# Swapping residues in a minibinder against general stress protein 26

The target was bacterial general stress protein 26.

Target sequence: MAFTDSTVVGIMSIPPTPREIIERAPYGSLATYANGHPRVRPMAFVLLDDGRLWSSTYHCSGKFLELQTNPHVEICFVDDRKLHVRIEGIVSLDGGPEKKRELLERNPKVRRHFPDELDPKFVHIEVRPSRIRWKKMGFCEYESFEFES

Starting minibinder: GEQAILNKLEDRLNVAVFQAKDKKQTIDDSVEVVKDIVNKNPQIGEELFENMLDIVQEVIGNWLGDEADKPIKKVKKRAKKFFKKVFKKRKQ

In silico complex, binder last:
Amino acid sequence: MAFTDSTVVGIMSIPPTPREIIERAPYGSLATYANGHPRVRPMAFVLLDDGRLWSSTYHCSGKFLELQTNPHVEICFVDDRKLHVRIEGIVSLDGGPEKKRELLERNPKVRRHFPDELDPKFVHIEVRPSRIRWKKMGFCEYESFEFES
Amino acid sequence: GEQAILNKLEDRLNVAVFQAKDKKQTIDDSVEVVKDIVNKNPQIGEELFENMLDIVQEVIGNWLGDEADKPIKKVKKRAKKFFKKVFKKRKQ
């Protein structure tokens, strides 16, 4: 059982099923809630090995202010098979040049908006997931994976 | 205020891009949203207008992904041309 023991060595990552759904989805729908008002919009995300999700926005966007007011979010990914993943999490907006440069490397399409990591308009968005829920079939109960709090 | 203008632009652009049947309609309708907001808000100066163009680019990019570059360029070009004419007249 050495392999099983190695996989429990304290590295937390999302299970394979929700990972596949997220990777197949064309975008994620980011839900925000600020000042008693919910909003949702499509966004491009990069999924990291440890389950964090990265995205970006302009500093002038409404979602930047919403996230500054309330960092609690939920993201829904729906893939081409109509399977979905719901991710609850907390947003960090303080990513610096190193995280911004890494985002540009991982998703070069972000350069459409921000040519380099020093662009003053560039807001790095990091979602630290707390709970991931998904279904294998539409009439099942949700399966769940929780990150340590 | 200025943030309210940007929020309204973002909301209306999301509707327009969602409802468009093709790239031409995406471009035309996005341009019309920008024009309407500029016309209704004479206080929009160059800095706020640049922020509006950033919102255009973000919204179209989010919906159209890999196919967004040409629509973004066309909307920005037409919106800039319109704004220059309107802004010049307002300074007279």
């Amino acid at each position: 059982m050495a392999f099983t023991d190695s996989t429990v060595v304290g590295i937390m990552s999302i299970p394979p099923t929700p990972r596949e759904i997220i990777e197949r989805a064309p975008y994620g729908s980011l839900a925000t809630y600020a000042n008693g008002h919910p909003r949702v919009r499509p966004m491009a995300f990069v999924l990291l090995d440890d389950g964090r999700l990265w995205s970006s926005t302009y500093h002038c966007s409404g979602k930047f202010l919403e996230l500054q007011t309330n960092p609690h979010v939920e993201i829904c990914f729906v893939d081409d098979r109509k399977l979905h993943v719901r991710i609850e999490g907390i947003v960090s907006l303080d990513g610096g040049p190193e995280k911004k440069r890494e985002l540009l490397e991982r998703n070069p399409k972000v350069r459409r908006h921000f040519p380099d990591e020093l662009d003053p308009k560039f807001v790095h968005i990091e979602v630290r997931p707390s709970r991931i829920r998904w279904k294998k079939m539409g009439f099942c109960e949700y399966e769940s994976f929780e990150f340590e709090s | 205020g200025e943030q309210a203008i940007l929020n309204k632009l973002e909301d209306r652009l999301n509707v327009a891009v969602f409802q468009a049947k093709d790239k031409k309609q995406t471009i035309d309708d996005s341009v019309e949203v920008v024009k309407d907001i500029v016309n209704k808000n004479p206080q929009i100066g160059e800095e706020l207008f640049e922020n509006m163009l950033d919102i255009v680019q973000e919204v179209i990019g989010n919906w159209l992904g890999d196919e967004a570059d040409k629509p973004i360029k066309k909307v920005k070009k037409r919106a800039k041309k319109f704004f220059k004419k309107v802004f010049k007249k307002r300074k007279q």

All structures and binding effects described here were predicted by computation rather than measured.

## Helices 1 and 3 at the target's Cys60 region

The first mutant combined E10L and A68K. Binder Glu10, on helix 1, had formed a salt bridge with target Lys63, while Ala68, on helix 4, had grazed target Arg112. Upon these swaps, the complex was predicted to form far less readily. No reliable pose emerged. Losing a charge pair and placing lysine near arginine could both have hurt.

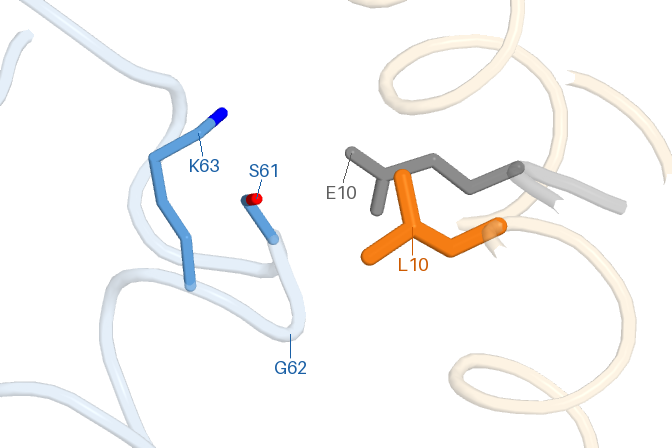
E10L beside target Ser61, Gly62 and Lys63, with the old side chain gray, the new one orange and target residues blue. Throughout, dashed lines are the polar contacts of just the one model drawn; a bond that most other predictions lack is treated as absent in the text.

E10N alone changed the same partner of target Lys63. The short version: likely no real change in predicted binding. Asn10 made no lasting contact, suggesting the bridge was dispensable in the starting design, which remained the running best.

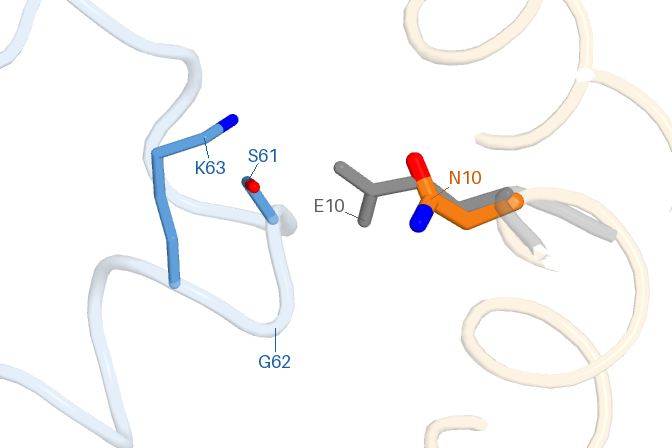
E10N beside target Ser61, Gly62 and Lys63.

I55D replaced a helix 3 isoleucine resting against target Cys60 and Ser61. This mutant was predicted to bind less strongly than the running best. It could not be placed confidently, perhaps because a carboxylate is costly to bury where a hydrophobic side chain sat.

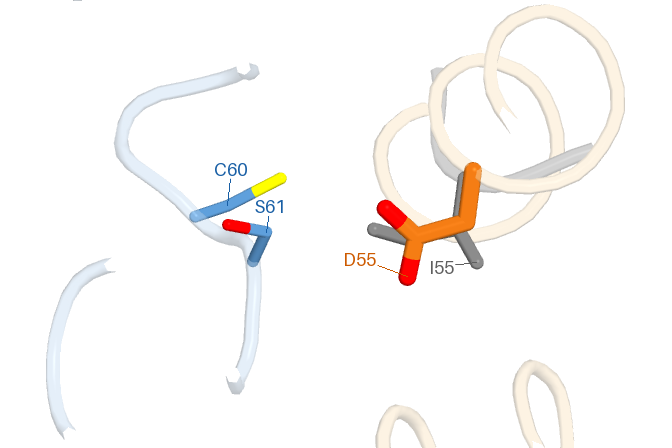
I55D with target Cys60 and Ser61.

D54Y and N62W came together on helix 3. Asp54 had touched target Tyr58 and paired with target Lys121; Asn62 had lain against target Pro42, hydrogen bonding to its backbone. The modelled complex held far less tightly than the running best. No dependable pose was found. Lost polar contacts or crowding by either ring might explain it.

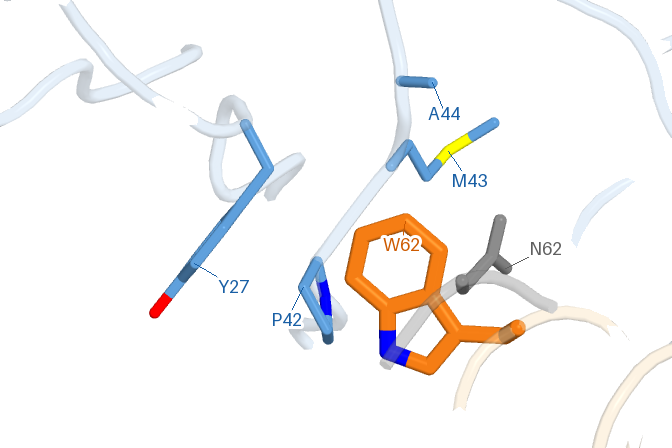
N62W with target Tyr27, Pro42, Met43 and Ala44.

E58I removed a helix 3 glutamate that had contacted target Tyr58, hydrogen bonded to target Thr57 and paired with target Lys63. Upon this swap, predicted complex formation became far less favorable. The binder had no convincing placement, plausibly because isoleucine can supply neither the hydrogen bond nor the charge.

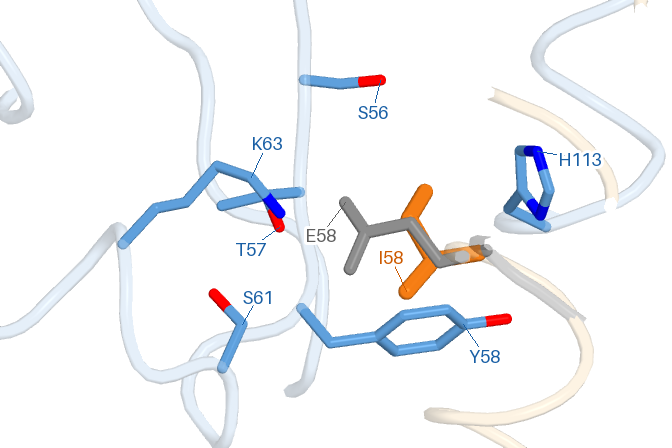
E58I with target residues including Thr57, Tyr58 and Lys63.

L6I and N51D changed two neighbors of target Cys60: Leu6 on helix 1 had brushed it, and Asn51 on helix 3 had leaned on it. The short version: better predicted binding, and both swaps were kept. Asp51 stayed on that cysteine, while Ile6 skimmed target Cys60, Ser61 and Gly62. Binder Glu58 gained a hydrogen bond to the target's Tyr58 backbone, and binder Asn62 and Trp63 reached target Met43 and Tyr27, respectively. Either swap may have helped seat helix 3.

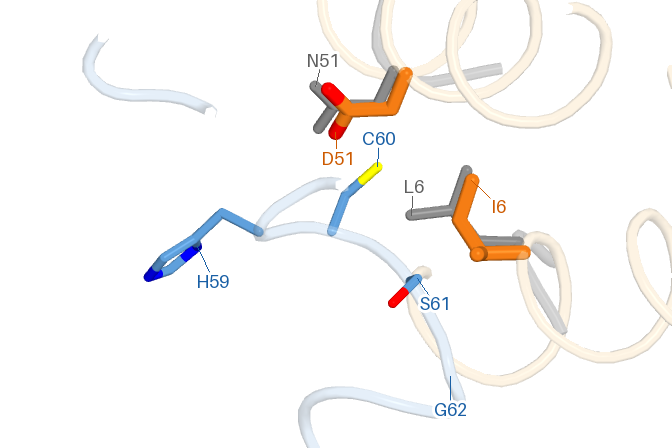
N51D and L6I with target His59, Cys60, Ser61 and Gly62.

## Helix 1 near target Arg39 and Gly62

N7Y and D11I replaced Asn7, which had grazed target Gly62, and Asp11, the salt bridge partner of target Arg39. This mutant was expected to bind less strongly than the running best. Tyr7 contacted target Arg39 and hydrogen bonded to target Glu66 and the Gly62 backbone, and Ile11 lay against the arginine. These gains apparently did not offset losing the salt bridge and binder Gln3's hydrogen bond to the target's Cys60 backbone.

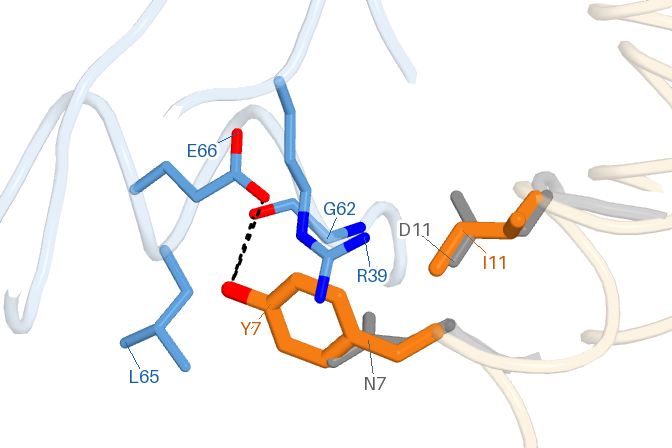
N7Y and D11I with target Arg39, Gly62, Leu65 and Glu66.

I6M changed the isoleucine skimming target Cys60 through Gly62. The computed complex was less tight than the running best. Met6 brushed only the cysteine, and binder Gln3 lost its bond to the target backbone, although binder Asn7 gained contact with target Arg39. A compact, branched side chain may fit better here.

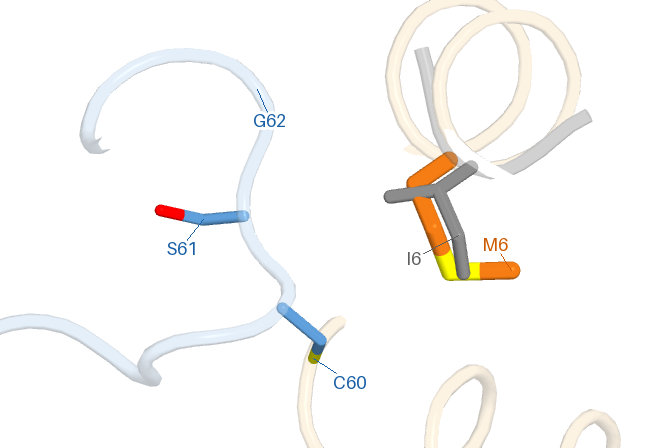
I6M with target Cys60, Ser61 and Gly62.

## From target Arg112 across to helix 1

G61S added a side chain to a helix 3 glycine that had only just reached target Arg112. Upon this swap, the complex was predicted to form more readily, making it the running best. Binder Ser61 hydrogen bonded to the arginine. That seemingly outweighed losing binder Gly65's backbone bond to the same residue and the contacts with target Met43 and Tyr27.

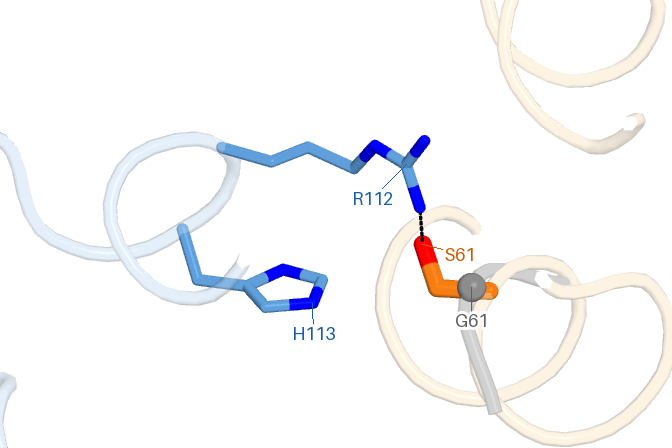
G61S with target Arg112 and His113.

Q3E and Q57E made two glutamines acidic. Gln3, on helix 1, had touched target Leu65 and bonded to the Cys60 backbone; Gln57, on helix 3, had hydrogen bonded to target Tyr58, His113 and the Arg112 backbone. In short, predicted binding was worse. Glu3 merely grazed the leucine, and Glu57 kept its packing but bonded only to the tyrosine, though binder Gly65 regained its bond. Both sites may prefer an amide, which donates hydrogen bonds as a carboxylate cannot.

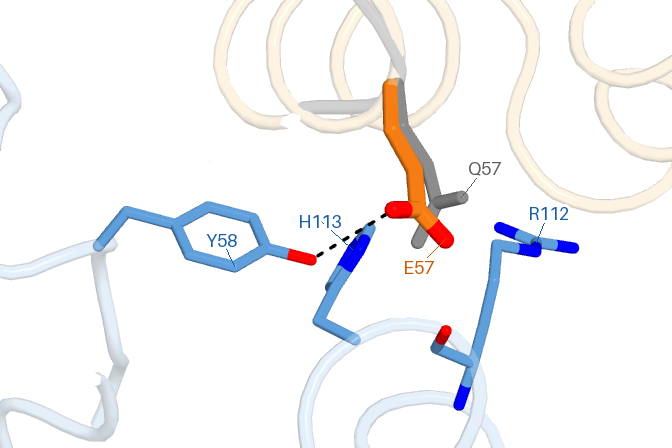
Q57E with target Tyr58, Arg112 and His113.

N7T and V17I both sat on helix 1, where Asn7 had brushed target Gly62 and Val17 had lacked a consistent target contact. The mutant was predicted to bind more strongly than the running best and replaced it. Thr7 lightly touched target Arg39 and Gly62, while Ile17 found no steady partner. Binder Glu10 settled against target Ser61, and the contacts with target Met43 and Tyr27 returned. The swapped residues' own contacts did not explain the gain.

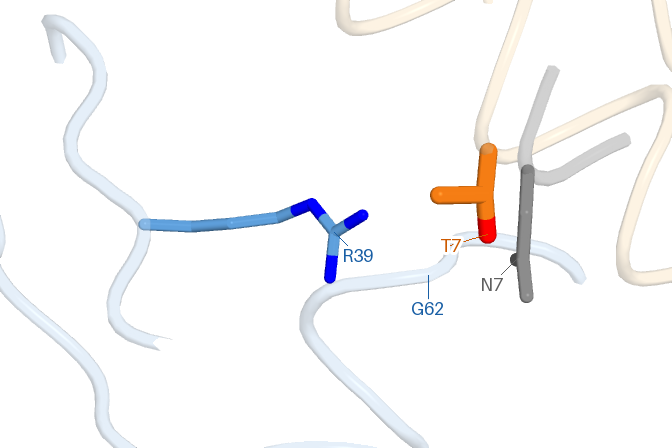
N7T with target Arg39 and Gly62.

## The target's Pro42 and Tyr58 strands

E10R was paired with N62H. Glu10 had engaged target Ser61, the Gly62 backbone and Lys63; binder Asn62 had bonded to the target's Pro42 backbone and touched Met43. The modelled complex bound far less tightly than the running best. Its pose was uncertain, but repulsion from target Lys63 and a poorly fitting histidine ring were both plausible causes.

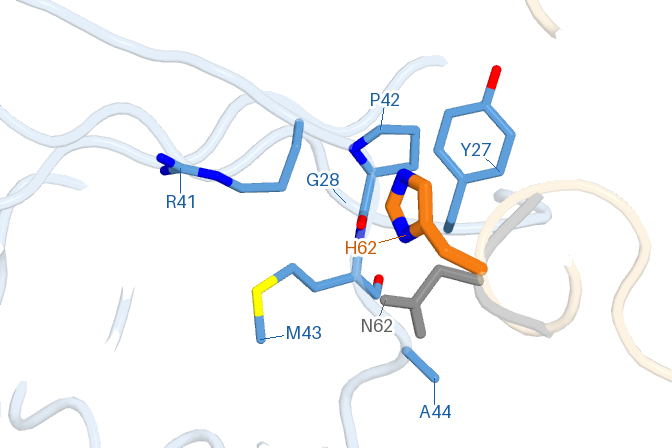
N62H, overlaid on the earlier design's pose, with target residues including Tyr27, Pro42 and Met43.

N14A and D54L replaced Asn14 on helix 1, which had skimmed target Arg41 and Pro42, and Asp54, which had touched target Tyr58 and paired with Lys121. Upon these swaps, the predicted complex formed less readily. Ala14 had no stable contact, and Leu54 touched both of the aspartate's partners without the salt bridge. Binder Glu10 also lost its bridge, although binder Ser61 gained a bond to target His113. Weaker charge pairing may have been responsible.

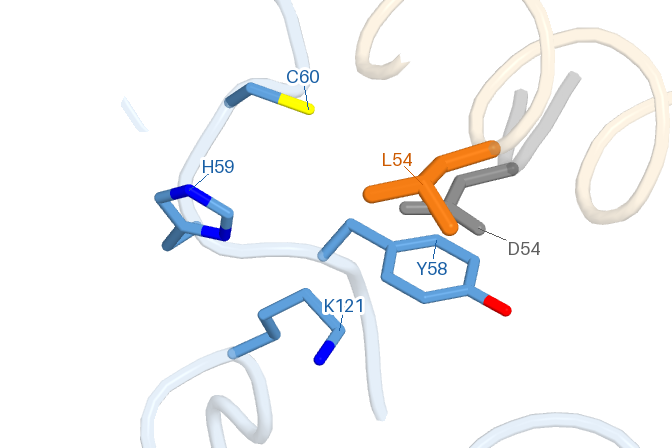
D54L with target Tyr58, His59, Cys60 and Lys121.

E58Q and W63D altered helix 3, where Glu58 had held target Thr57, Tyr58 and Lys63, and Trp63 had covered target Tyr27 and Pro42. The short version: much worse predicted binding. Gln58 bonded to target Thr57 and the Ser56 backbone but made no salt bridge, Asp63 had no lasting contact, and packing thinned elsewhere. Losing the charge, the aromatic surface or both probably mattered.

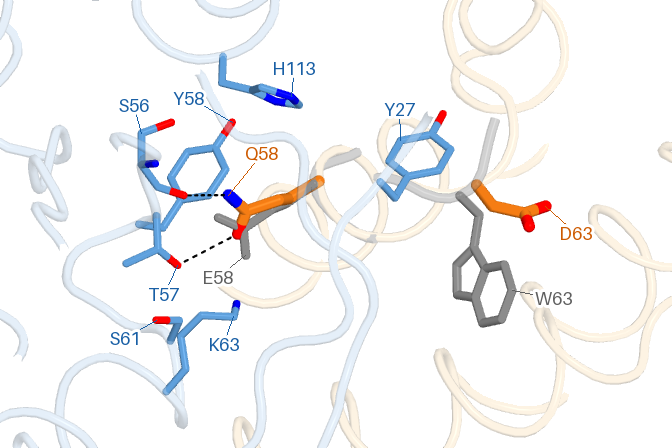
E58Q and W63D with target residues including Tyr27, Thr57, Tyr58 and Lys63.

## Around target Ser61 and His113

I6Y and S61Q replaced binder Ile6, by then nestled against target Ser61, and binder Ser61, which had bonded to target Arg112. This mutant was computed to bind far less strongly than the running best. Tyr6 lay on target Cys60, Gln61 kept the arginine bond and touched target His113, and binder Glu10 came off target Ser61. Extra bulk may have disturbed the fit, but the contacts hardly explained so large a drop.

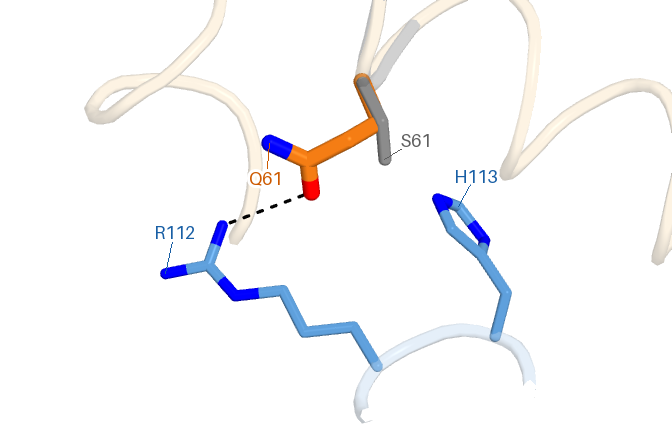
S61Q with target Arg112 and His113.

T7S and E10N trimmed Thr7, which had grazed target Arg39 and Gly62, and Glu10, which had engaged target Ser61 through Lys63. The predicted complex was far looser than the running best. Ser7 brushed only the arginine, Asn10 held nothing steadily, and the contacts with target Met43 and Tyr27 vanished, though binder Ser61 bonded to target His113. Since E10N had earlier been neutral, either Glu10 had probably grown more important or T7S contributed.

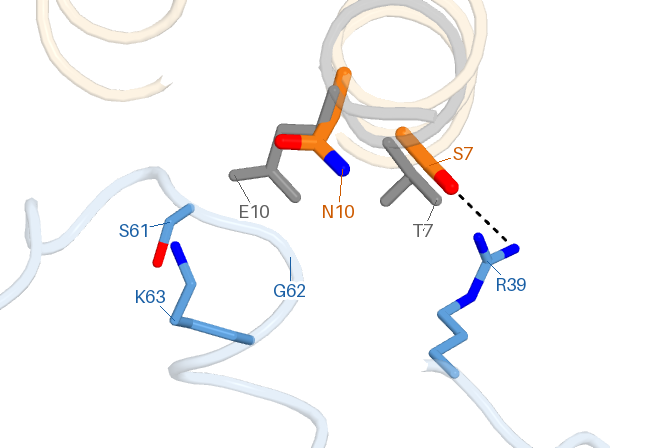
E10N and T7S with target Arg39, Ser61, Gly62 and Lys63.

## The whole interface

The best design overall carried L6I, N7T, V17I, N51D and G61S. It had a confidently modelled interface and was predicted to bind far better than the start.

Its sequence: GEQAIITKLEDRLNVAIFQAKDKKQTIDDSVEVVKDIVNKNPQIGEELFEDMLDIVQEVISNWLGDEADKPIKKVKKRAKKFFKKVFKKRKQ

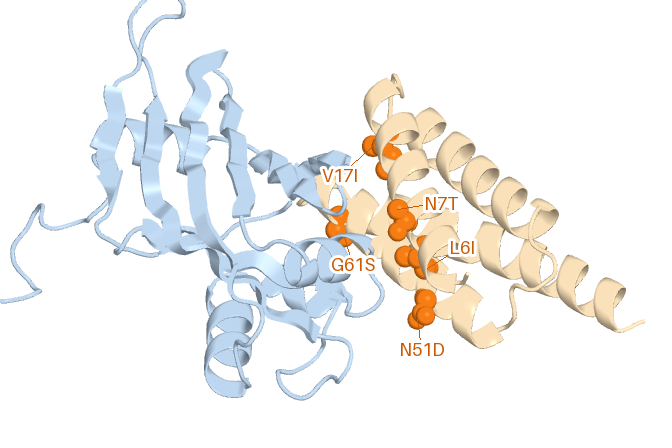
The final complex, with the target pale blue, the binder pale orange and side chains differing from the start as orange spheres.

The predictions favored a binder anchored by helix 3, with glutamate at 58 facing target Thr57 and Lys63, hydrophobic isoleucine at 55 against the target's Cys60 loop, and a small serine at 61 bonding to target Arg112. On helix 1, isoleucine was preferred to methionine at 6. Single swaps supported each of these choices.

Paired swaps gave less certain support for acids at binder positions 10, 11 and 54, opposite target Lys63, Arg39 and Lys121, for amides at 3, 57 and 62, and for tryptophan at 63. Binder Asp51, Thr7 and Ile17 were favored only in combinations, while the salt bridges from binder Asp66 and Asp69 to target Lys109 and Arg112 went untested. The predictions generally disfavored trading salt bridges for hydrophobic contact, putting acids in place of hydrophobic residues or glutamines that donate hydrogen bonds, and adding bulk at binder positions 6, 7, 61 and 62.